Binder design against a PAS domain-containing protein

A phenylalanine on a helix, with a glutamate as its next neighbour, was the landmark of this site on a PAS domain-containing protein from unclassified Gemmatimonadota. The binder was a helical miniprotein of 89 residues. Every structure and binding effect described here was computed, not measured.

Target sequence: MSIALAATGEHAIVDFERFFIYGVDLMCLAGTDARFIVVNPAFERSLGYTVAELTNRPFLDFIHPDDRDATVAEVGRLADGTPTLAFTNRYQRKDGRYVRLHWRAYPEPGTGLIYATARVDPA

Starting binder: SILEWIQRLLDSAESEEELDRKIDEALEEFRRAYPDGADRIIEIFKRLMRQLFNATSDEERLRLASLIYLLVRQGIKLAREARRRRRRQ

Computed backbone of the complex, before any changes:
Amino acid sequence: MSIALAATGEHAIVDFERFFIYGVDLMCLAGTDARFIVVNPAFERSLGYTVAELTNRPFLDFIHPDDRDATVAEVGRLADGTPTLAFTNRYQRKDGRYVRLHWRAYPEPGTGLIYATARVDPA
Amino acid sequence: SILEWIQRLLDSAESEEELDRKIDEALEEFRRAYPDGADRIIEIFKRLMRQLFNATSDEERLRLASLIYLLVRQGIKLAREARRRRRRQ
Repeated sequence: MSIALAATGEHAIVDFERFFIYGVDLMCLAGTDARFIVVNPAFERSLGYTVAELTNRPFLDFIHPDDRDATVAEVGRLADGTPTLAFTNRYQRKDGRYVRLHWRAYPEPGTGLIYATARVDPA
Repeated sequence: SILEWIQRLLDSAESEEELDRKIDEALEEFRRAYPDGADRIIEIFKRLMRQLFNATSDEERLRLASLIYLLVRQGIKLAREARRRRRRQ
């Protein structure tokens, strides 16, 4: 079996990477296991954690305790195939302050992955 | 390039079992560099690579390749950061 990835769109993949890396909004891939898989640099800037810190613990660890049950329910809906059109929870930055994140998320078919983006409330 | 590496890995295998084995071989250094989280990343990488191995449309191939590309790029960053931390110790 041979797949010609260069013919499929190397330029399109590189252009997508630019939007991901330079994006102002938080962008990530997450699992239905409630863990981040890939995060863009906006995550590090906005929350103050390294990529390793963000991806080595369940993301519920970063979320305000009062918002955890609702977040679990939202992940469950995504695992069942229902997109998140508007959801808000509070993340604790490394400096201890909480910020509100406004999420949109879509399940990726057949992978157990979730695309997610978030806007941060202005400081 | 990352895409050329992915293509060579796909081309090196005739079955999913062989692909998984080739992936384990190719990522031995990554496991050593980032032992705290590499296994989870490798499992996800294998799952996506198996789907790409079996993909039948250009749209599916592009979508899967884009996800795999981001995952590989982040793996490189994680390995680099893990090596940097060891130098500071």

The binder's first helix lay against the target's N-terminal region, its third along strands and loops, and its fourth across the landmark, target Phe16. Each variant was built from and compared with the incumbent, the best design up to that point. Residues below are the binder's unless marked as the target's.

1. Glu28 to Ala with Ser66 to Leu left the ranking essentially unchanged. Position 28, on helix 2, had no lasting contact with the target in either form. On helix 4, Ser66 had only grazed target Ile13, whereas leucine packed against target Ile13 and Phe16. The added contact brought no net gain in this pairing, and the starting design remained the incumbent.

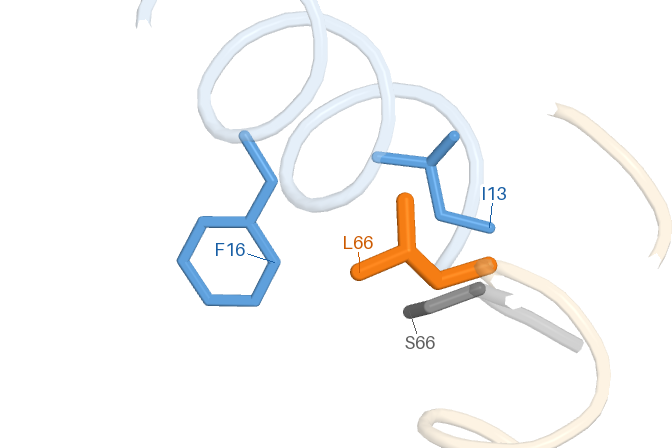
Ser66 to Leu beside target Ile13 and Phe16, with the old side chain gray, the new one orange and target residues blue. Each close-up shows one of several predicted models, with close polar atoms joined by dashes; the text follows the consensus of the predictions, so the two can differ.

2. Tyr69 to Lys, Gln74 to Trp and Leu78 to Met, all on helix 4, ranked far worse. Tyr69 had packed on target Ile13 and hydrogen-bonded to target Glu17; lysine instead formed a salt bridge with target Glu10. Trp74 kept glutamine's hydrogen bond to the backbone of target Ile37 but not that to target Val39, and Met78 lost target Ala52. The whole binder shifted, perhaps to accommodate the bulky tryptophan.

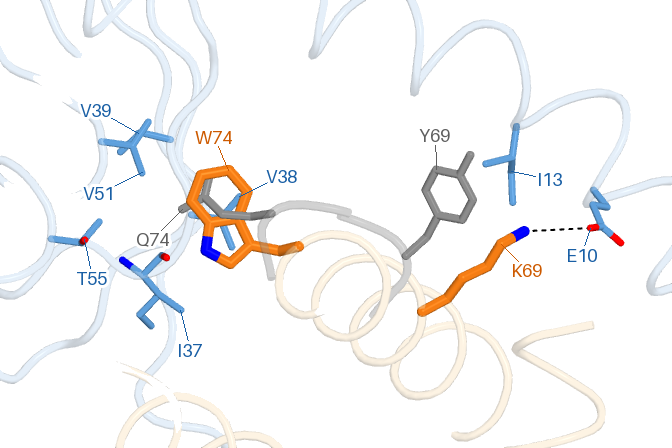
Gln74 to Trp and Tyr69 to Lys, with target Glu10, Ile13, Ile37, Val39 and Val51.

3. Phe53 to Leu, Arg73 to Leu and Lys77 to Glu were together predicted to diminish binding. Position 53, on helix 3, lost only a glancing contact. Leu73 still packed on target Glu17, but without arginine's salt bridge or its reach to target Ile21. Glu77 gave up lysine's salt bridge to target Glu44, and placing an acid near that acid was a plausible cost.

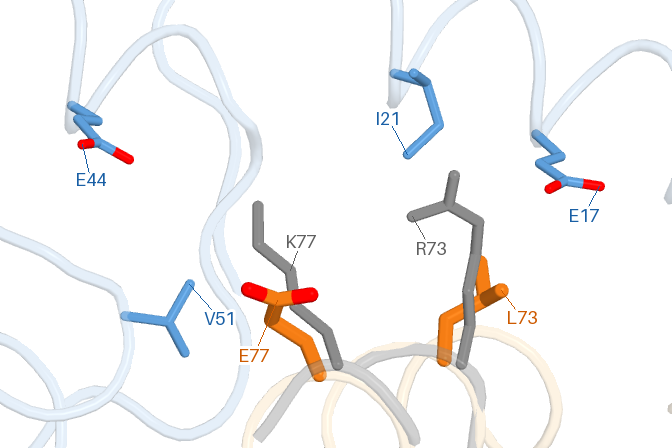
Arg73 to Leu and Lys77 to Glu, with target Glu17, Ile21, Glu44 and Val51.

4. The variant combining Gln51 to Leu and Gln74 to Met ranked worse. Gln51, on helix 3, had hydrogen-bonded to the backbone of target Gly110, and Gln74 to that of target Ile37 and Val39. Both replacements offered packing instead, Leu51 on target Thr111 and Met74 around target Val38 and Val51. Nonpolar side chains cannot satisfy exposed backbone groups, which may explain the poor trade.

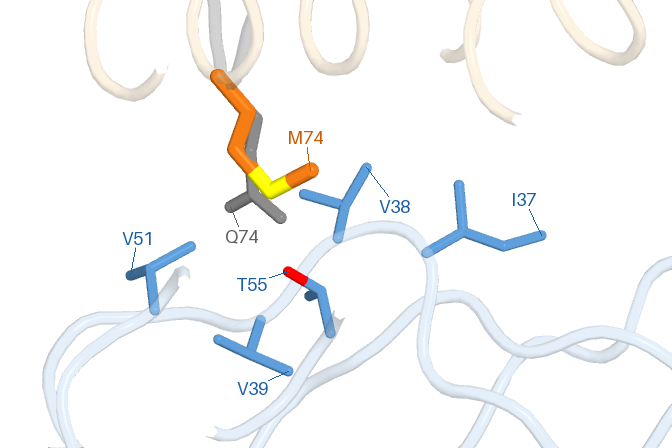
Gln74 to Met among target Ile37, Val38, Val39, Val51 and Thr55.

5. Tyr34 to Phe with Glu81 to Arg diminished predicted binding. Without its hydroxyl, loop residue 34 lost the hydrogen bond to target Asn56, while position 81 on helix 4 barely reached the target in either form. The hydroxyl was a likely factor, although Tyr69 also lost its hydrogen bond to target Glu17.

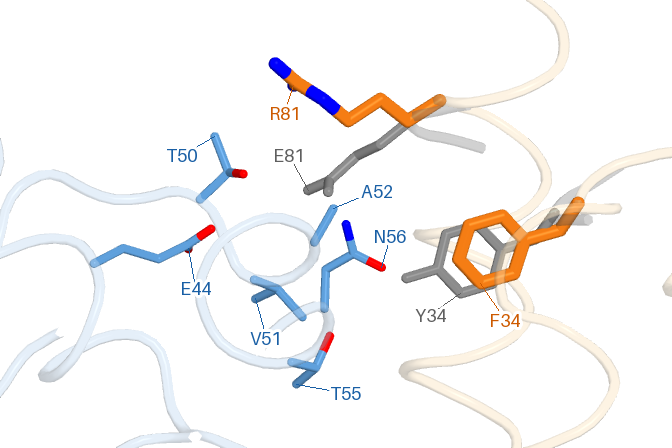
Glu81 to Arg and Tyr34 to Phe, with target Thr50, Ala52 and Asn56.

6. Asp11 to Ile, Arg40 to Met and Glu81 to Gln ranked far below the incumbent. Arg40, on helix 3, had formed a salt bridge with target Asp33 and hydrogen bonds to the backbone of target Arg35 and Phe36. Methionine, lacking both charge and donors, merely brushed target Arg35. Positions 11 and 81 had only marginal contacts, so the arginine was probably the main loss.

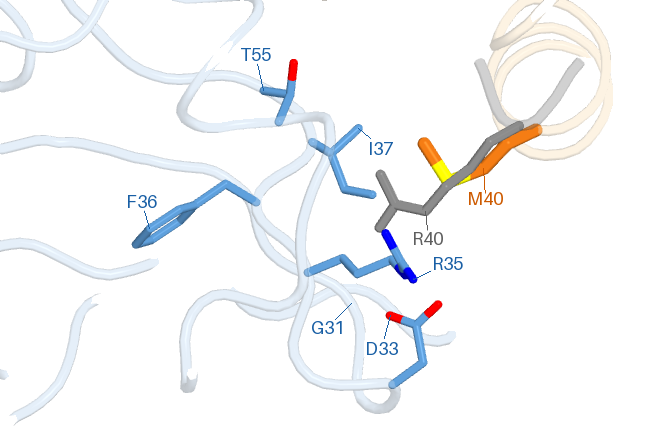
Arg40 to Met near target Asp33, Arg35 and Phe36.

7. Leu10 to Met made no appreciable difference to the ranking and was not kept. This helix 1 residue moved its packing from target Ile3 to target Met1, apparently exchanging one hydrophobic contact for a comparable one.

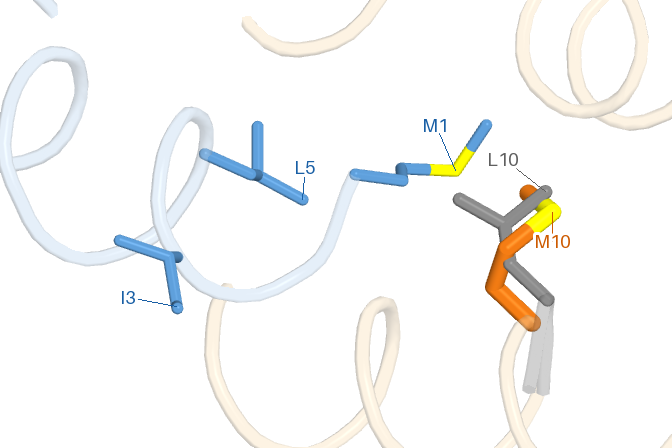
Leu10 to Met beside target Met1, Ile3 and Leu5.

8. With Leu10 to Ile, Leu67 to Ile and Gln74 to Phe, the design ranked worse. Ile10 let go of target Ile3, and Ile67, on helix 4, of target Leu29. Phe74 packed broadly around target Val38 and Val51 but made none of glutamine's backbone hydrogen bonds, again suggesting that packing was a poor substitute for them.

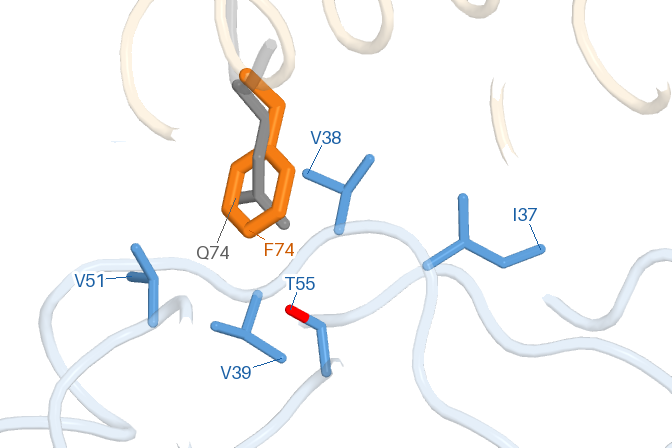
Gln74 to Phe among target Ile37, Val38, Val39, Val51 and Thr55.

9. Arg86 to Ala ranked level with the incumbent, which stayed in place. Near the end of helix 4, neither side chain had a persistent contact with the target, so there was little to gain or lose.

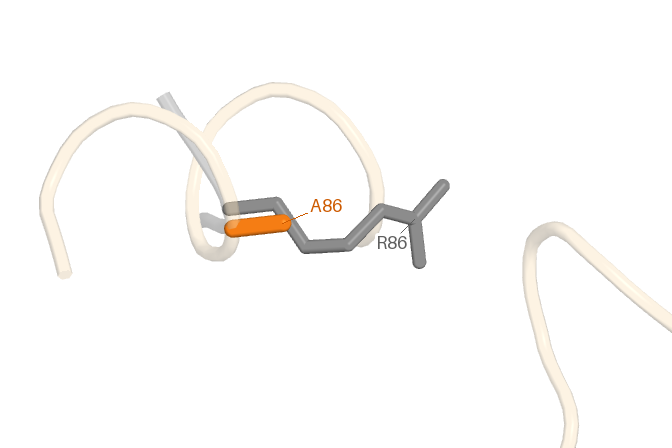
Arg86 to Ala, with no target residue close enough to be drawn.

10. Leu67 to Ile with Arg73 to Leu was predicted to boost binding, and this variant became the incumbent. Ile67 retained target Leu29, Glu108 and Tyr115 and added target Leu113, possibly because its branched shape suited that strand surface. Leu73 packed on target Glu17, so the salt bridge there appeared dispensable. Both replacements had occurred in variants that ranked worse, a reminder that a group's outcome is no verdict on each member.

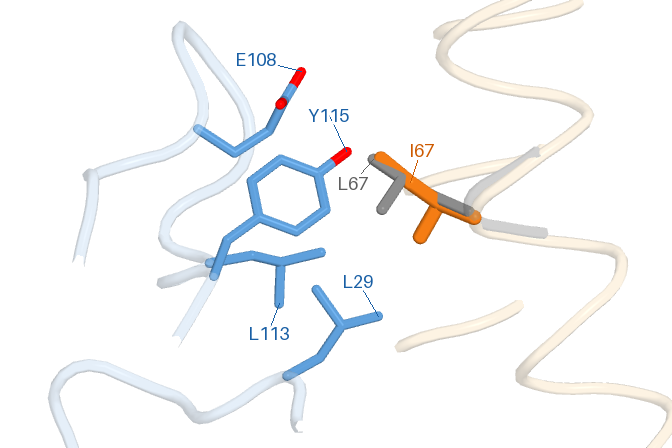
Leu67 to Ile against target Leu29, Glu108, Leu113 and Tyr115.

11. Leu48 to Ile, Ile68 to Ala and Tyr69 to His ranked better, and all were carried forward. Ile48, on helix 3, kept leucine's packing on target Thr111 and Leu113, and position 68 stayed clear of the target. His69 preserved the contact with target Ile13 and the hydrogen bond to target Glu17 using a smaller ring. Elsewhere, Gln7 and Glu81 gained hydrogen bonds to the target backbone, while Gln74 lost its bond to target Val39. The binder may have settled differently, but no single replacement could be credited.

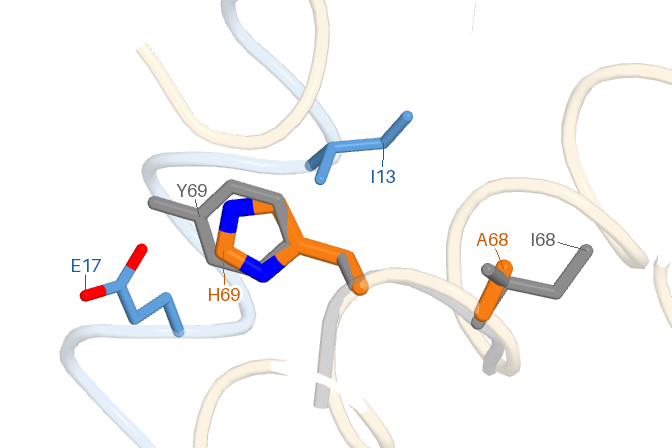
Tyr69 to His and Ile68 to Ala, with target Ile13 and Glu17.

12. Ser66 to Leu, this time alone, boosted predicted binding and joined the incumbent. Where serine had scarcely reached target Ile13, leucine packed on target Ile13 and Phe16, presumably burying more of that hydrophobic patch. The same contacts had brought no gain in variant 1. The altered neighbours on helix 4 or the absence of Ala28 might account for the difference.

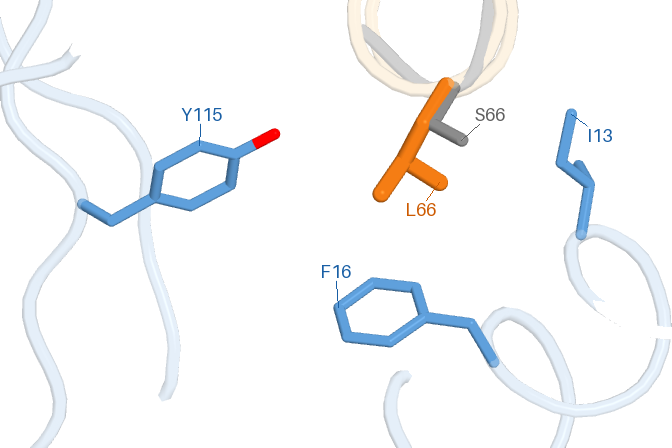
Ser66 to Leu with target Ile13, Phe16 and Tyr115.

13. Leu10 to Val with Lys77 to Gly ranked worse. Val10 still packed on target Ile3, but glycine removed both the salt bridge to target Glu44 and the packing on target Val51. Nearby Glu81 also lost its hydrogen bonds to the target backbone. Glycine tends to loosen helices, which could have added to the cost.

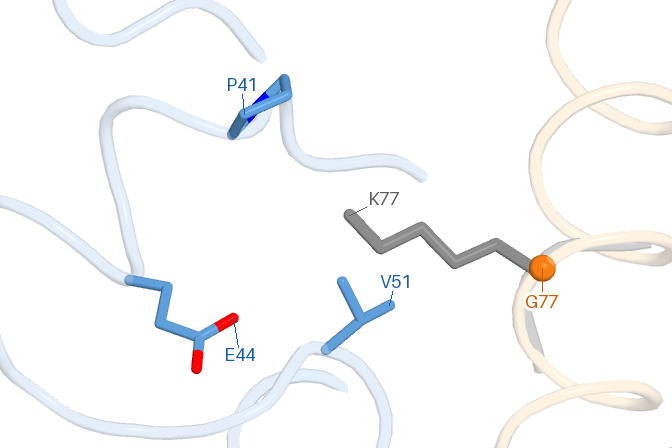
Lys77 to Gly near target Pro41, Glu44 and Val51.

14. Arg40 to Ser, Leu52 to Met and Glu81 to Leu were predicted to diminish binding greatly. Serine was too short to reach target Asp33 or the backbone of target Phe36. Met52, on helix 3, loosened the contact with target Ile3, and Leu81 lost the hydrogen bonds to the backbone of target Val51 and Ala52. As in variant 6, a large drop accompanied removal of Arg40, though position 81 changed both times too.

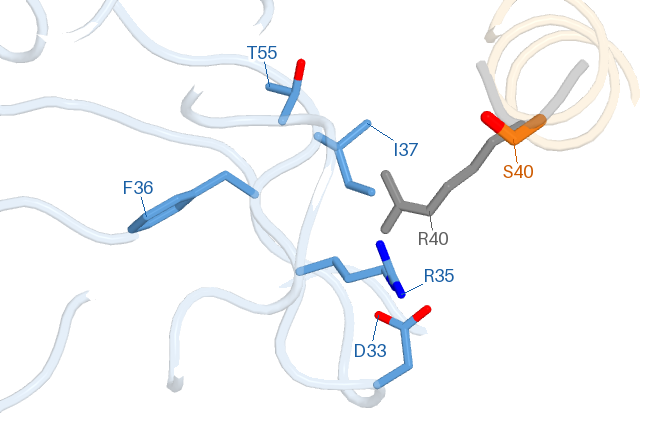
Arg40 to Ser near target Asp33, Arg35 and Phe36.

15. Leu64 to Glu ranked worse on its own. This helix 4 leucine had only skimmed target Thr111, and glutamate made no stable contact. However, Ile48 lost its packing on target Thr111 and Leu113, and Gln51 its hydrogen bond to target Gly110. The leucine probably supported helix 3 in a setting ill suited to a charge.

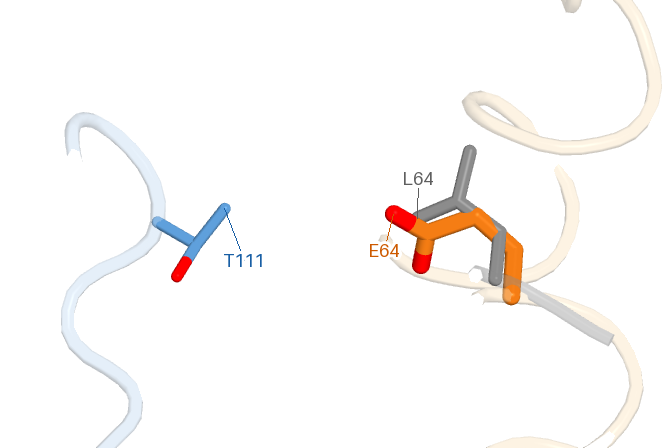
Leu64 to Glu beside target Thr111.

16. Predicted binding diminished with Arg47 to Thr, Leu52 to Ile and Arg63 to Glu. Thr47, on helix 3, could not reach the backbone of target Thr111 as arginine had, and Ile52 hardly met target Ile3. On helix 4, Glu63 turned a salt bridge with target Glu108 into a meeting of like charges. Any of these could have contributed.

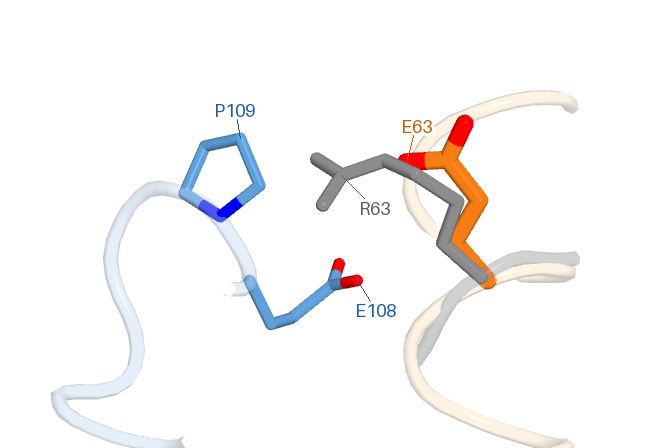
Arg63 to Glu next to target Glu108 and Pro109.

17. Asp11 to His with Leu73 to Asn ranked worse. His11, on helix 1, firmed up a faint contact by packing on target Met1 and hydrogen-bonding to the backbone of target Ser2. Asn73 hydrogen-bonded to target Glu17, but His69 lost its own bond to that residue, and Glu81 lost its bonds to the target backbone. The new polar contacts seemed to come at the expense of existing ones.

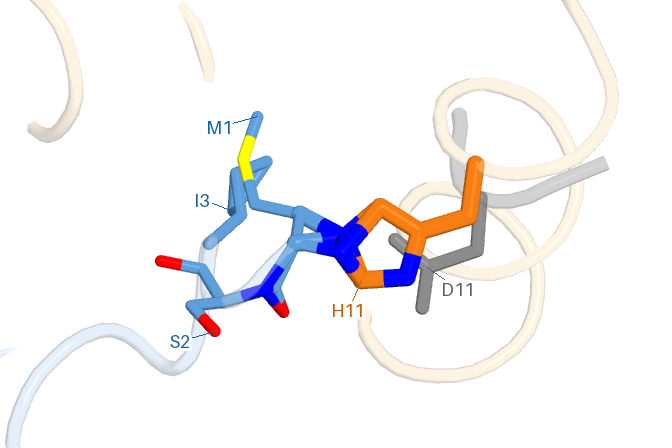
Asp11 to His with target Met1, Ser2 and Ile3.

18. Ile6 to Val, Leu62 to His and Leu73 to Phe ranked worse as a group. The shorter Val6, on helix 1, lost target Ile3, and the polar His62, on helix 4, only grazed target Gly9 and Ile13, where leucine had packed. Phe73 added a contact with target Ile21, which apparently did not offset these losses.

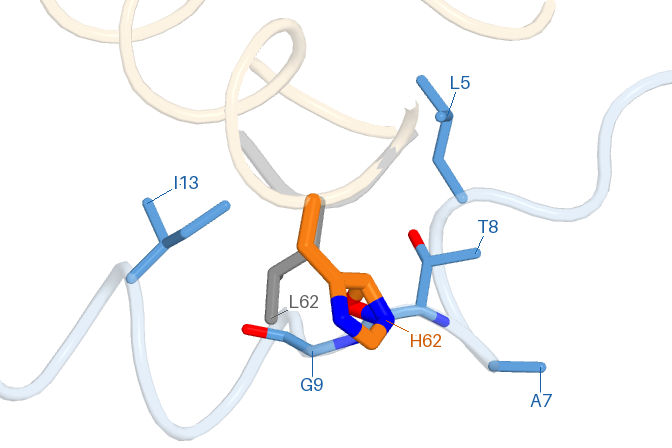
Leu62 to His near target Leu5, Gly9 and Ile13.

The best design overall was variant 12, which carried Ile48, Leu66, Ile67, Ala68, His69 and Leu73. It ranked far better than the start, and its interface was predicted with confidence.

Final binder: SILEWIQRLLDSAESEEELDRKIDEALEEFRRAYPDGADRIIEIFKRIMRQLFNATSDEERLRLALIAHLLVLQGIKLAREARRRRRRQ

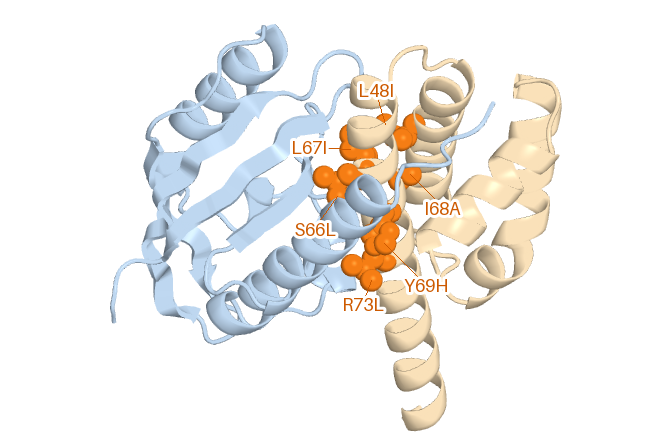
The final complex, with the target pale blue, the binder pale orange and side chains that differ from the start as orange spheres.

For this target, the predictions favored a hydrophobic centre. Leucines at binder positions 62, 66 and 70 covered the patch around target Ile13, Phe16 and Phe20, isoleucines at 44, 48 and 67 met target Leu113, and aliphatic residues at 6, 10 and 52 held target Ile3. Beside target Glu17, His69 supplied a hydrogen bond and Leu73 supplied packing.

Around that centre, they favored positive side chains opposite the target's acids: Arg40 above all, facing target Asp33, then Arg63 facing target Glu108 and Lys77 facing target Glu44. They also favored hydrogen bonds from Arg47, Gln51 and Gln74 to the target backbone, and from Tyr34 to target Asn56. Most of this evidence came from grouped replacements. On that basis, the things to avoid were removing Arg40, exchanging Gln74 for a bulky or nonpolar residue, placing acids at 63 or 77, and putting a charge in place of the supporting Leu64.